Student: One lysine on NTF2-related export protein, our target, catches my eye: it carries a positive charge on a helix that also offers leucines. I want to learn what a 64-residue minibinder needs in order to sit there. Here are the two starting sequences.

Target: MAANVLEEGISKKELQPEASPPDIKAMAEQFLATFYQAFDSDRTTLGQLFRPESKLTFEGETYTGPEKILLKYISLPFKQVVHEISTYDSHLTIDGTLLIVVVGRLKTDDNPPLSFTETFNLKQFGDGLFVMNDIFRLSLHNS
Starting binder: SRLLELIRAFARAGSGDPDYEELREALRRAMAEYSAADADRFFDGELSPEDRAVFREAMRKLEQ

Backbone model:
């Protein structure tokens, strides 16, 4: 069940509780909850959220397509991870995609938490919502 | 392509195999050292549907 929730993107029905029509903020919240829950519980399921043209830039290195992106996520040097969202912003782009910027903290294994920023650009294909771009940065303080 | 060979070997391995943990660690180490260019080199050719399934199986087992 959990692996299938992300197999073909996030269903449009899953983003519309019975109370309201589609809403950018609600879509962003549902996506973030789904993405990070999947990431933190079983990263191997994430590849299905990406398309062949999707790009991940992780600390300056860019990976294209679901296989290379998945390989990068699984290569990260931790076994346990929790993403804690501090805040996020979202809006619809001129091209009709959903842009989300997240600021939060990563808790990995027994390490002190690290601040991060992550930006997603999401596009709908059929009934599914897919990650076309993901940009991840540790929010390190620099001079 | 050593990374792909490790991916294939680990996907076929069972947890009862005498070298299972050695393969697991070798794969994890190889993945930790790859760059984006390494990933491009290993996957930019025509990936067969079979190779994609093999990759997914190895990743699933690695995270267990």
């Amino acid at each position: 069940m959990a692996a299938n929730v992300l197999e073909e993107g996030i269903s449009k029905k899953e983003l519309q509780p019975e109370a309201s029509p589609p809403d950018i903020k609600a879509m962003a919240e549902q996506f973030l909850a789904t993405f990070y829950q999947a990431f933190d519980s079983d990263r191997t399921t994430l590849g299905q959220l990406f398309r062949p043209e999707s790009k991940l830039t992780f600390e300056g290195e860019t990976y294209t397509g679901p296989e290379k992106i998945l390989l990068k996520y699984i290569s990260l040097p931790f076994k346990q991870v929790v993403h804690e969202i501090s805040t996020y912003d979202s809006h619809l782009t001129i091209d009709g995609t959903l842009l989300i910027v997240v600021v939060g903290r990563l808790k990995t294994d027994d390490n002190p938490p690290l601040s991060f920023t992550e930006t997603f650009n999401l596009k709908q294909f059929g009934d599914g919502l897919f990650v076309m771009n993901d940009i991840f940065r540790l929010s390190l303080h620099n001079s | 392509s050593r990374l792909l060979e490790l991916i294939r070997a680990f996907a076929r391995a069972g947890s009862g195999d005498p070298d299972y943990e050695e393969l697991r660690e070798a794969l994890r180490r190889a993945m930790a050292e790859y760059s984006a260019a390494d990933a491009d080199r290993f996957f930019d050719g025509e990936l067969s549907p079979e190779d994609r399934a093999v990759f997914r199986e190895a990743m699933r087992k690695l995270e267990q």

What meets that lysine at the outset?

Tutor: It is the target's Lys68, and the binder's Asp40 and Asp44, both on helix 3, form salt bridges with it. Beside them, the binder's Phe43 packs against Lys68 and Leu71. Every structure and outcome we discuss is a computer prediction, not a measurement, so real binding may differ.

Student: Start with helices 1 and 2. How does changing leucine 3 to methionine together with alanine 32 to glutamate alter affinity for the target?

Tutor: It probably lowers it, so the starting design stays the current lead. Leu3 only grazes the target's Leu71, and Ala32 only grazes Ser75. The variant has no reliable predicted pose, so its new contacts can't be read. Glutamate's added bulk and charge may suit Ala32's place poorly, but the two edits are not separated.

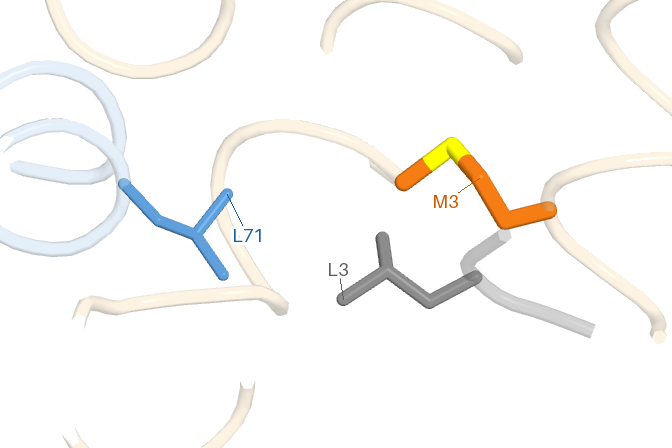
Leucine 3 to methionine, laid onto the earlier design's pose, with the old side chain gray, the new one orange and the target's Leu71 blue. These views use one predicted model apiece and draw its polar contacts as dashes; the text counts only contacts that most of the models share.

Student: Next, aspartate 19 to glutamate, in a loop, with alanine 39 to threonine on helix 3. Does this variant bind the target less or more avidly than the current lead?

Tutor: More avidly, by prediction, and both edits carry forward. Residue 19 has no steady target contact before or after. Thr39 keeps Ala39's contacts with the target's Tyr63 and Lys68. Threonine's slightly larger side chain may fill that spot better, though the pair can't tell us which edit helps.

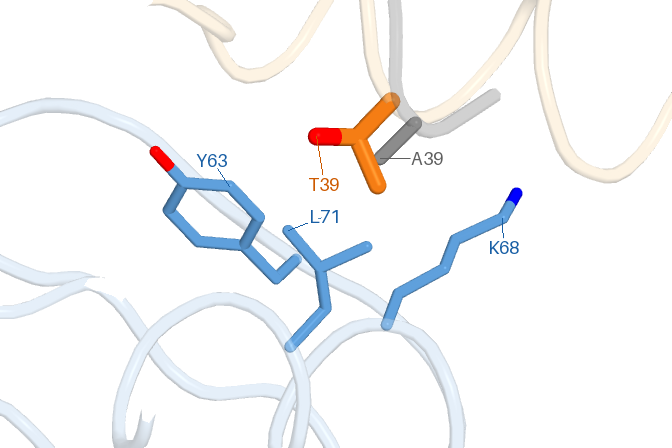
Alanine 39 to threonine, near the target's Tyr63, Lys68 and Leu71.

Student: Should arginine 28 to lysine, on helix 2, go into the affinity-maturation round?

Tutor: No; it seems to undermine binding, and the current lead stands. Arg28 lies near the target's Arg43, a like charge. Lysine is positive too, so the swap offers no relief from that repulsion. With no dependable pose for the variant, the contacts don't explain the loss.

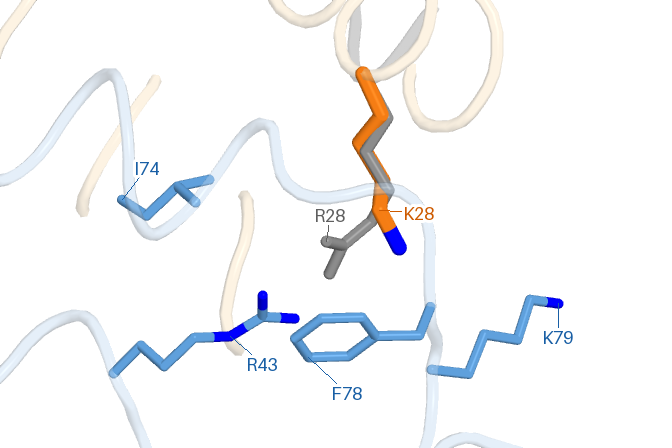
Arginine 28 to lysine, near the target's Arg43, Ile74, Phe78 and Lys79.

Student: If leucine 62 to methionine, on helix 4, were the only difference from the current lead, would binding remain the same?

Tutor: No, it would be expected to increase, and by a large margin; Met62 joins the lead. Both side chains pack against the target's Ile74. What differs is nearby: Arg28's side chain now hydrogen-bonds to the backbone of Ile74 and packs on Ser75. Methionine's flexible, greasy chain may allow a better overall fit.

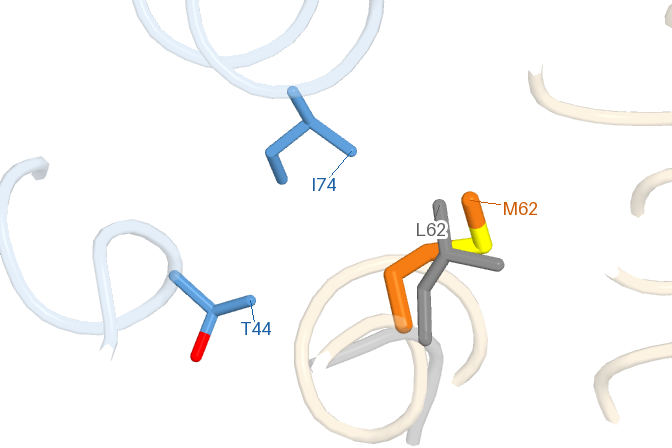
Leucine 62 to methionine, near the target's Thr44 and Ile74.

Student: Phe10, on helix 1, has no steady contact with the target. How does phenylalanine 10 to leucine change affinity?

Tutor: It probably lowers it, and greatly, so Phe10 stays. Leu10 has no steady target contact either, so the interface doesn't explain the drop. The lost aromatic bulk may matter to the binder's own packing.

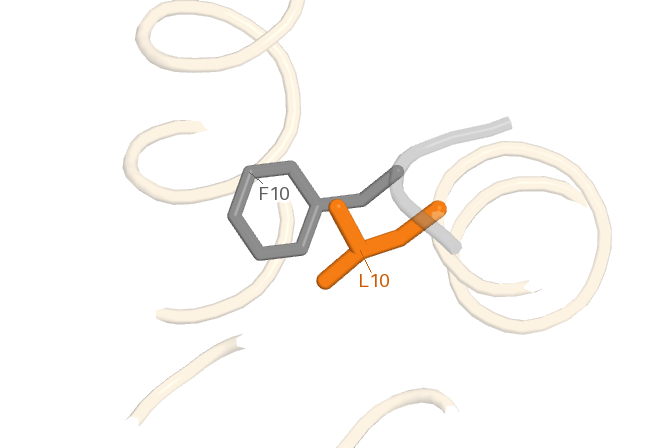
Phenylalanine 10 to leucine, with no target residue close enough to be drawn.

Student: Now two cuts to alanine: methionine 31 on helix 2 and arginine 56 on helix 4. Is the double variant predicted to bind less or more avidly than the current lead?

Tutor: More avidly, it appears, and both alanines are kept. Met31 packs on the target's Leu71, Ile74 and Ser75; Ala31 keeps only Leu71 and Ser75. Arg56 gives up a salt bridge with Glu67. In exchange, Leu3 packs on Leu71, and Met59's backbone hydrogen-bonds to Thr44. The smaller Ala31 may make room for a closer fit, but the edits come together, so neither earns sole credit.

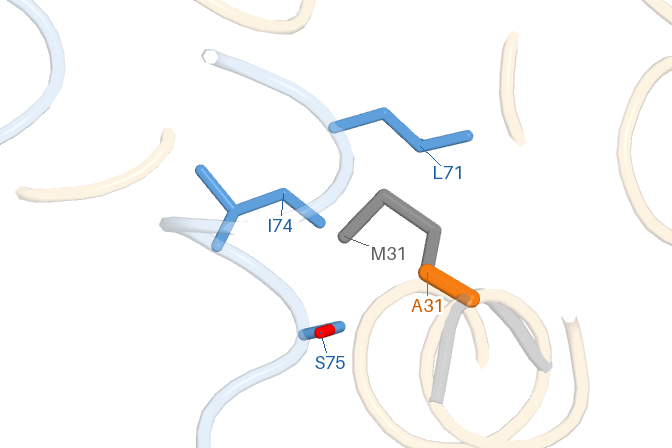
Methionine 31 to alanine, near the target's Leu71, Ile74 and Ser75.

Student: Should alanine 31 to serine, paired with aspartate 44 to glutamine on helix 3, go into the affinity-maturation round?

Tutor: No; it seems to undermine binding badly, and the lead is unchanged. Asp44 holds a salt bridge with the target's Lys68, and uncharged glutamine can't form one. That is a plausible reason, but serine 31 shares the variant, and no trustworthy pose shows what either new residue does.

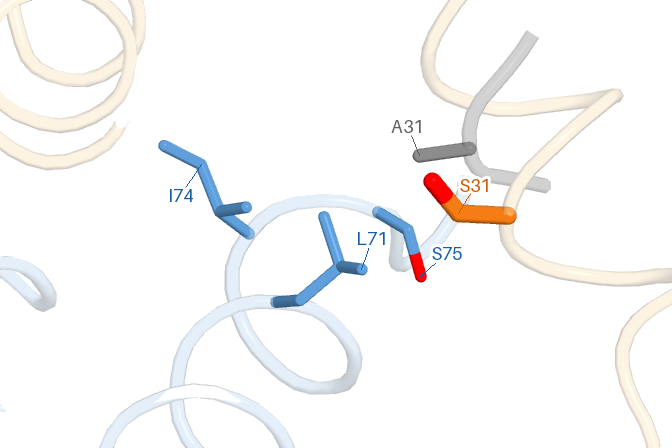
Alanine 31 to serine, near the target's Leu71, Ile74 and Ser75.

Student: If phenylalanine 43 to lysine, on helix 3, were the only difference from the current lead, would binding remain the same?

Tutor: No, it would be expected to decrease, and severely; Phe43 remains. It packs against the target's Glu67, Lys68 and Leu71. Lysine gives up the aromatic surface and brings a positive charge towards Lys68, which likely repels it. The variant's own pose is too uncertain to read.

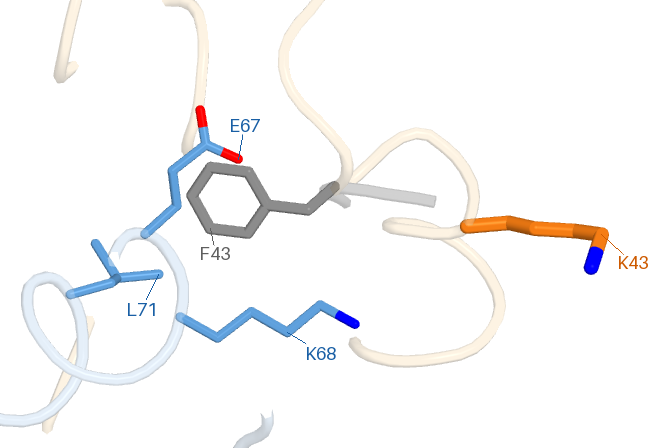
Phenylalanine 43 to lysine, laid onto the earlier design's pose, near the target's Glu67, Lys68 and Leu71.

Student: How does threonine 39 to isoleucine, with glycine 45 to glutamate in the neighboring loop, change affinity?

Tutor: It probably lowers it by a wide margin, so Thr39 and Gly45 stay. Ile39 keeps Tyr63 and Lys68 and even adds the target's Leu71, while Glu45 touches nothing steadily. Yet Leu3 loses Leu71, and Asp44 loses its salt bridge with Lys68. The bulkier isoleucine may disturb its neighbors, though Glu45 could share the blame.

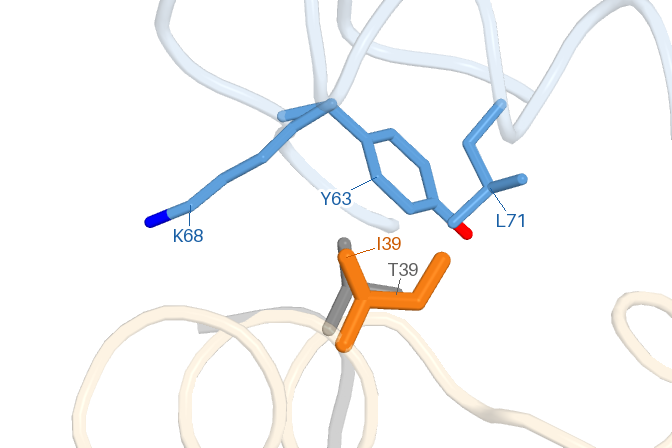
Threonine 39 to isoleucine, near the target's Tyr63, Lys68 and Leu71.

Student: Glutamate 25 to leucine, on helix 2, removes a charge. Does the variant bind less or more avidly than the current lead?

Tutor: Equally avidly, as far as the prediction can tell, and the lead keeps Glu25. The glutamate forms a salt bridge with the target's Lys79, while Leu25 makes no steady contact. That lone charge pair probably contributes little here.

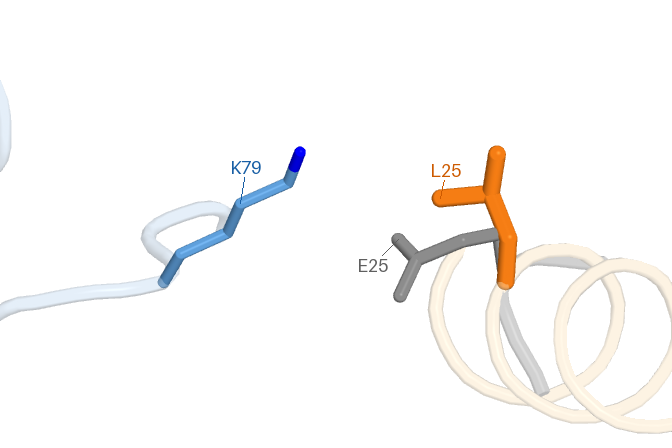
Glutamate 25 to leucine, near the target's Lys79.

Student: Should methionine 59 to phenylalanine, on helix 4, go into the affinity-maturation round?

Tutor: No; it seems to undermine binding strongly, and Met59 stays. Met59 packs on the target's Leu70 and Ile74, and its backbone hydrogen-bonds to Thr44. Phe59 packs on Glu67 and Leu70 instead. Arg28's bond to the Ile74 backbone, Ala36's backbone bond to Glu61 and Arg52's salt bridge with Glu67 all vanish. Phe10 and Tyr20 pick up new contacts around Asp42 and Thr44, but these don't seem to compensate. The rigid ring probably fits poorly.

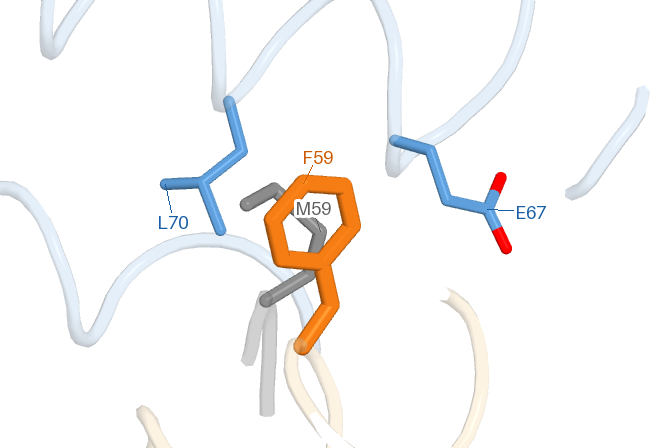
Methionine 59 to phenylalanine, with the old binder laid onto the new pose, near the target's Glu67 and Leu70.

Student: If methionine 59 to tyrosine were the only difference from the current lead, would binding remain the same?

Tutor: No, a large decrease is expected, and the lead holds. The binder's pose shifts, and Tyr59 packs on the target's Gly47, Pro66, Glu67 and Leu70, leaving Ile74. The bonds from Arg28 to Ile74 and from Ala36 to Glu61 are lost again. Another rigid aromatic ring seems a poor stand-in for flexible methionine.

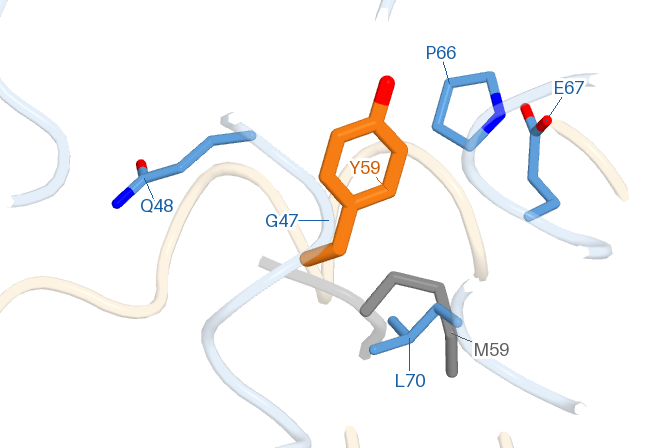
Methionine 59 to tyrosine, with the old binder laid onto the new pose, near the target's Gly47, Gln48, Pro66, Glu67 and Leu70.

Student: How does serine 35 to glutamine, in the loop before helix 3, together with aspartate 40 to tryptophan, change affinity?

Tutor: It probably lowers it drastically, so neither edit is kept. Ser35 lightly touches the target's Glu61 and Tyr63, while Asp40 forms a salt bridge with Lys68. Tryptophan has no charge to replace that bridge, a likely reason for the loss, but glutamine 35 may contribute and the new pose is unreliable.

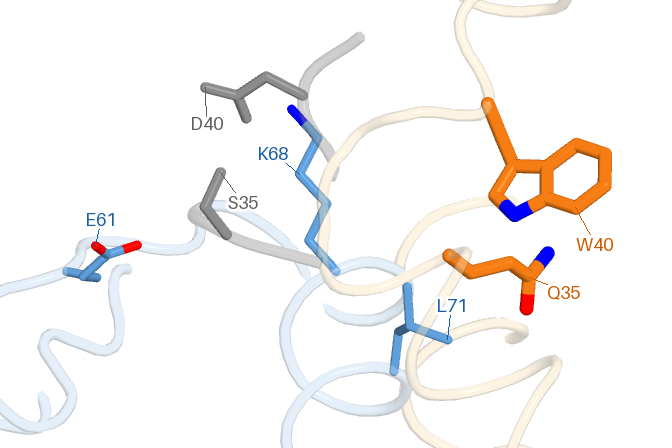
Serine 35 to glutamine and aspartate 40 to tryptophan, laid onto the earlier design's pose, near the target's Glu61, Lys68 and Leu71.

Student: And serine 35 to threonine alone: less or more avid than the current lead?

Tutor: Equally avid, by prediction, and the lead keeps Ser35. Thr35 makes the same light contacts with the target's Glu61 and Tyr63. Both residues are small and carry a hydroxyl, which may be why little changes.

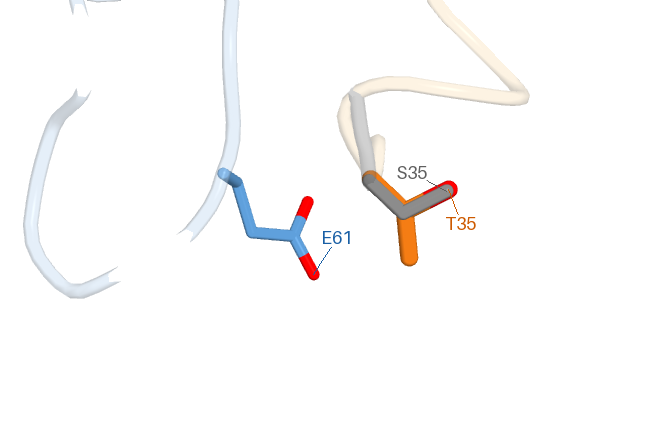
Serine 35 to threonine, near the target's Glu61.

Student: Should arginine 28 to proline, with serine 35 to asparagine, go into the affinity-maturation round?

Tutor: No; it seems to undermine binding, and the lead is unchanged. Pro28 merely brushes the target's Ile74 and Ser75, without arginine's side-chain bond to the Ile74 backbone. Asn35 touches what Ser35 touches. Met59's backbone bond to Thr44 also goes, and Met62 moves from Ile74 to Thr44. Proline's inability to replace arginine's polar contact may explain the loss, though the edits are paired.

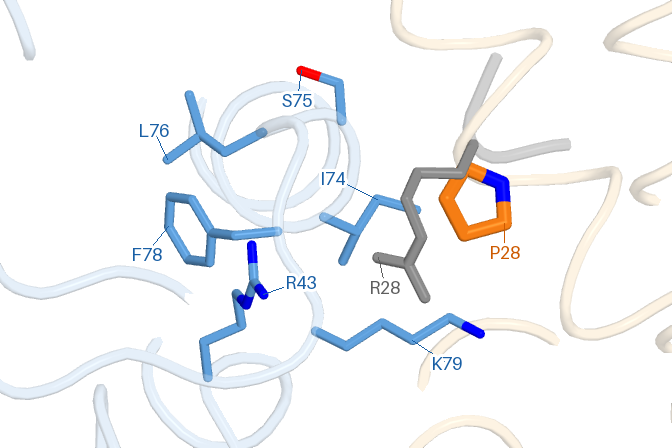
Arginine 28 to proline, near the target's Arg43, Ile74, Ser75, Leu76, Phe78 and Lys79.

Student: If methionine 62 to glutamine were the only difference from the current lead, would binding remain the same?

Tutor: No, it would be expected to fall sharply; Met62 stays. Its packing on the target's Ile74 gives way to faint touches on Thr44 and Thr45. Arg28 loses its bond to Ile74, and Phe55 loses Leu71. Polar glutamine is probably a poor match for greasy Ile74.

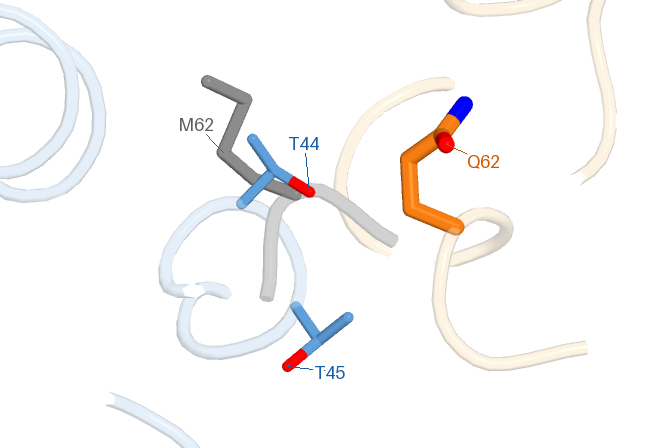
Methionine 62 to glutamine, with the old binder laid onto the new pose, near the target's Thr44 and Thr45.

Student: How does tyrosine 34 to valine, in the loop after helix 2, with methionine 59 to isoleucine, change affinity?

Tutor: It probably lowers it, again by a large margin, and the lead survives. Tyr34 lightly touches the target's Tyr63, while Met59 packs on Leu70 and Ile74. Isoleucine is greasy but stiffer than methionine, which may hurt; valine 34 may matter too, and no reliable pose separates them.

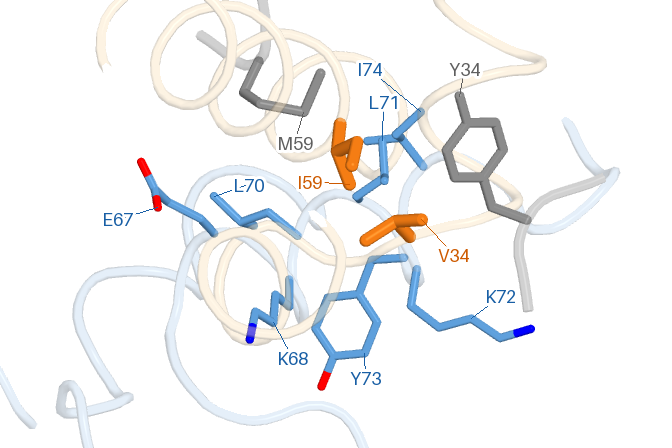
Tyrosine 34 to valine and methionine 59 to isoleucine, laid onto the earlier design's pose, near the target's Glu67, Lys68, Leu70, Leu71, Lys72, Tyr73 and Ile74.

Student: So which design finishes as the overall best?

Tutor: The one carrying Glu19, Ala31, Thr39, Ala56 and Met62, predicted to bind far better than the start.

Final binder: SRLLELIRAFARAGSGDPEYEELREALRRAAAEYSAADTDRFFDGELSPEDRAVFAEAMRKMEQ

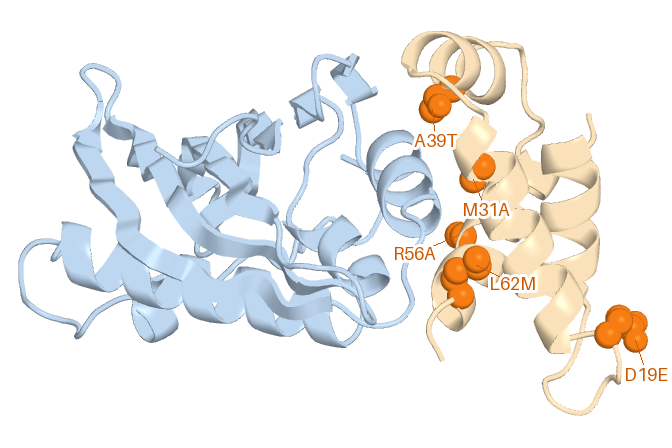
The whole final complex, with the target pale blue, the binder pale orange and the side chains that differ from the start shown as orange spheres.

Student: What, then, does this target want from a binder?

Tutor: The predictions favor acids at 40 and 44 to pair with the target's Lys68, though each was replaced only alongside another edit. Between them, position 43 wants an aromatic side chain against Glu67, Lys68 and Leu71, not a positive charge. On helix 4, keep flexible, greasy methionines at 59 and 62 for Leu70 and Ile74: rings at 59 and polar glutamine at 62 are each predicted to cost a great deal. Arginine suits 28, where even lysine looks worse.

Small residues appear to suit 31 and 39, but those edits came in pairs, so that lesson is tentative. Positions 25 and 35 look forgiving, at least to leucine and threonine respectively. Avoid judging an edit by its own contacts alone: isoleucine 39 comes with an added contact in a weaker variant, and Phe10 matters without steadily touching the target.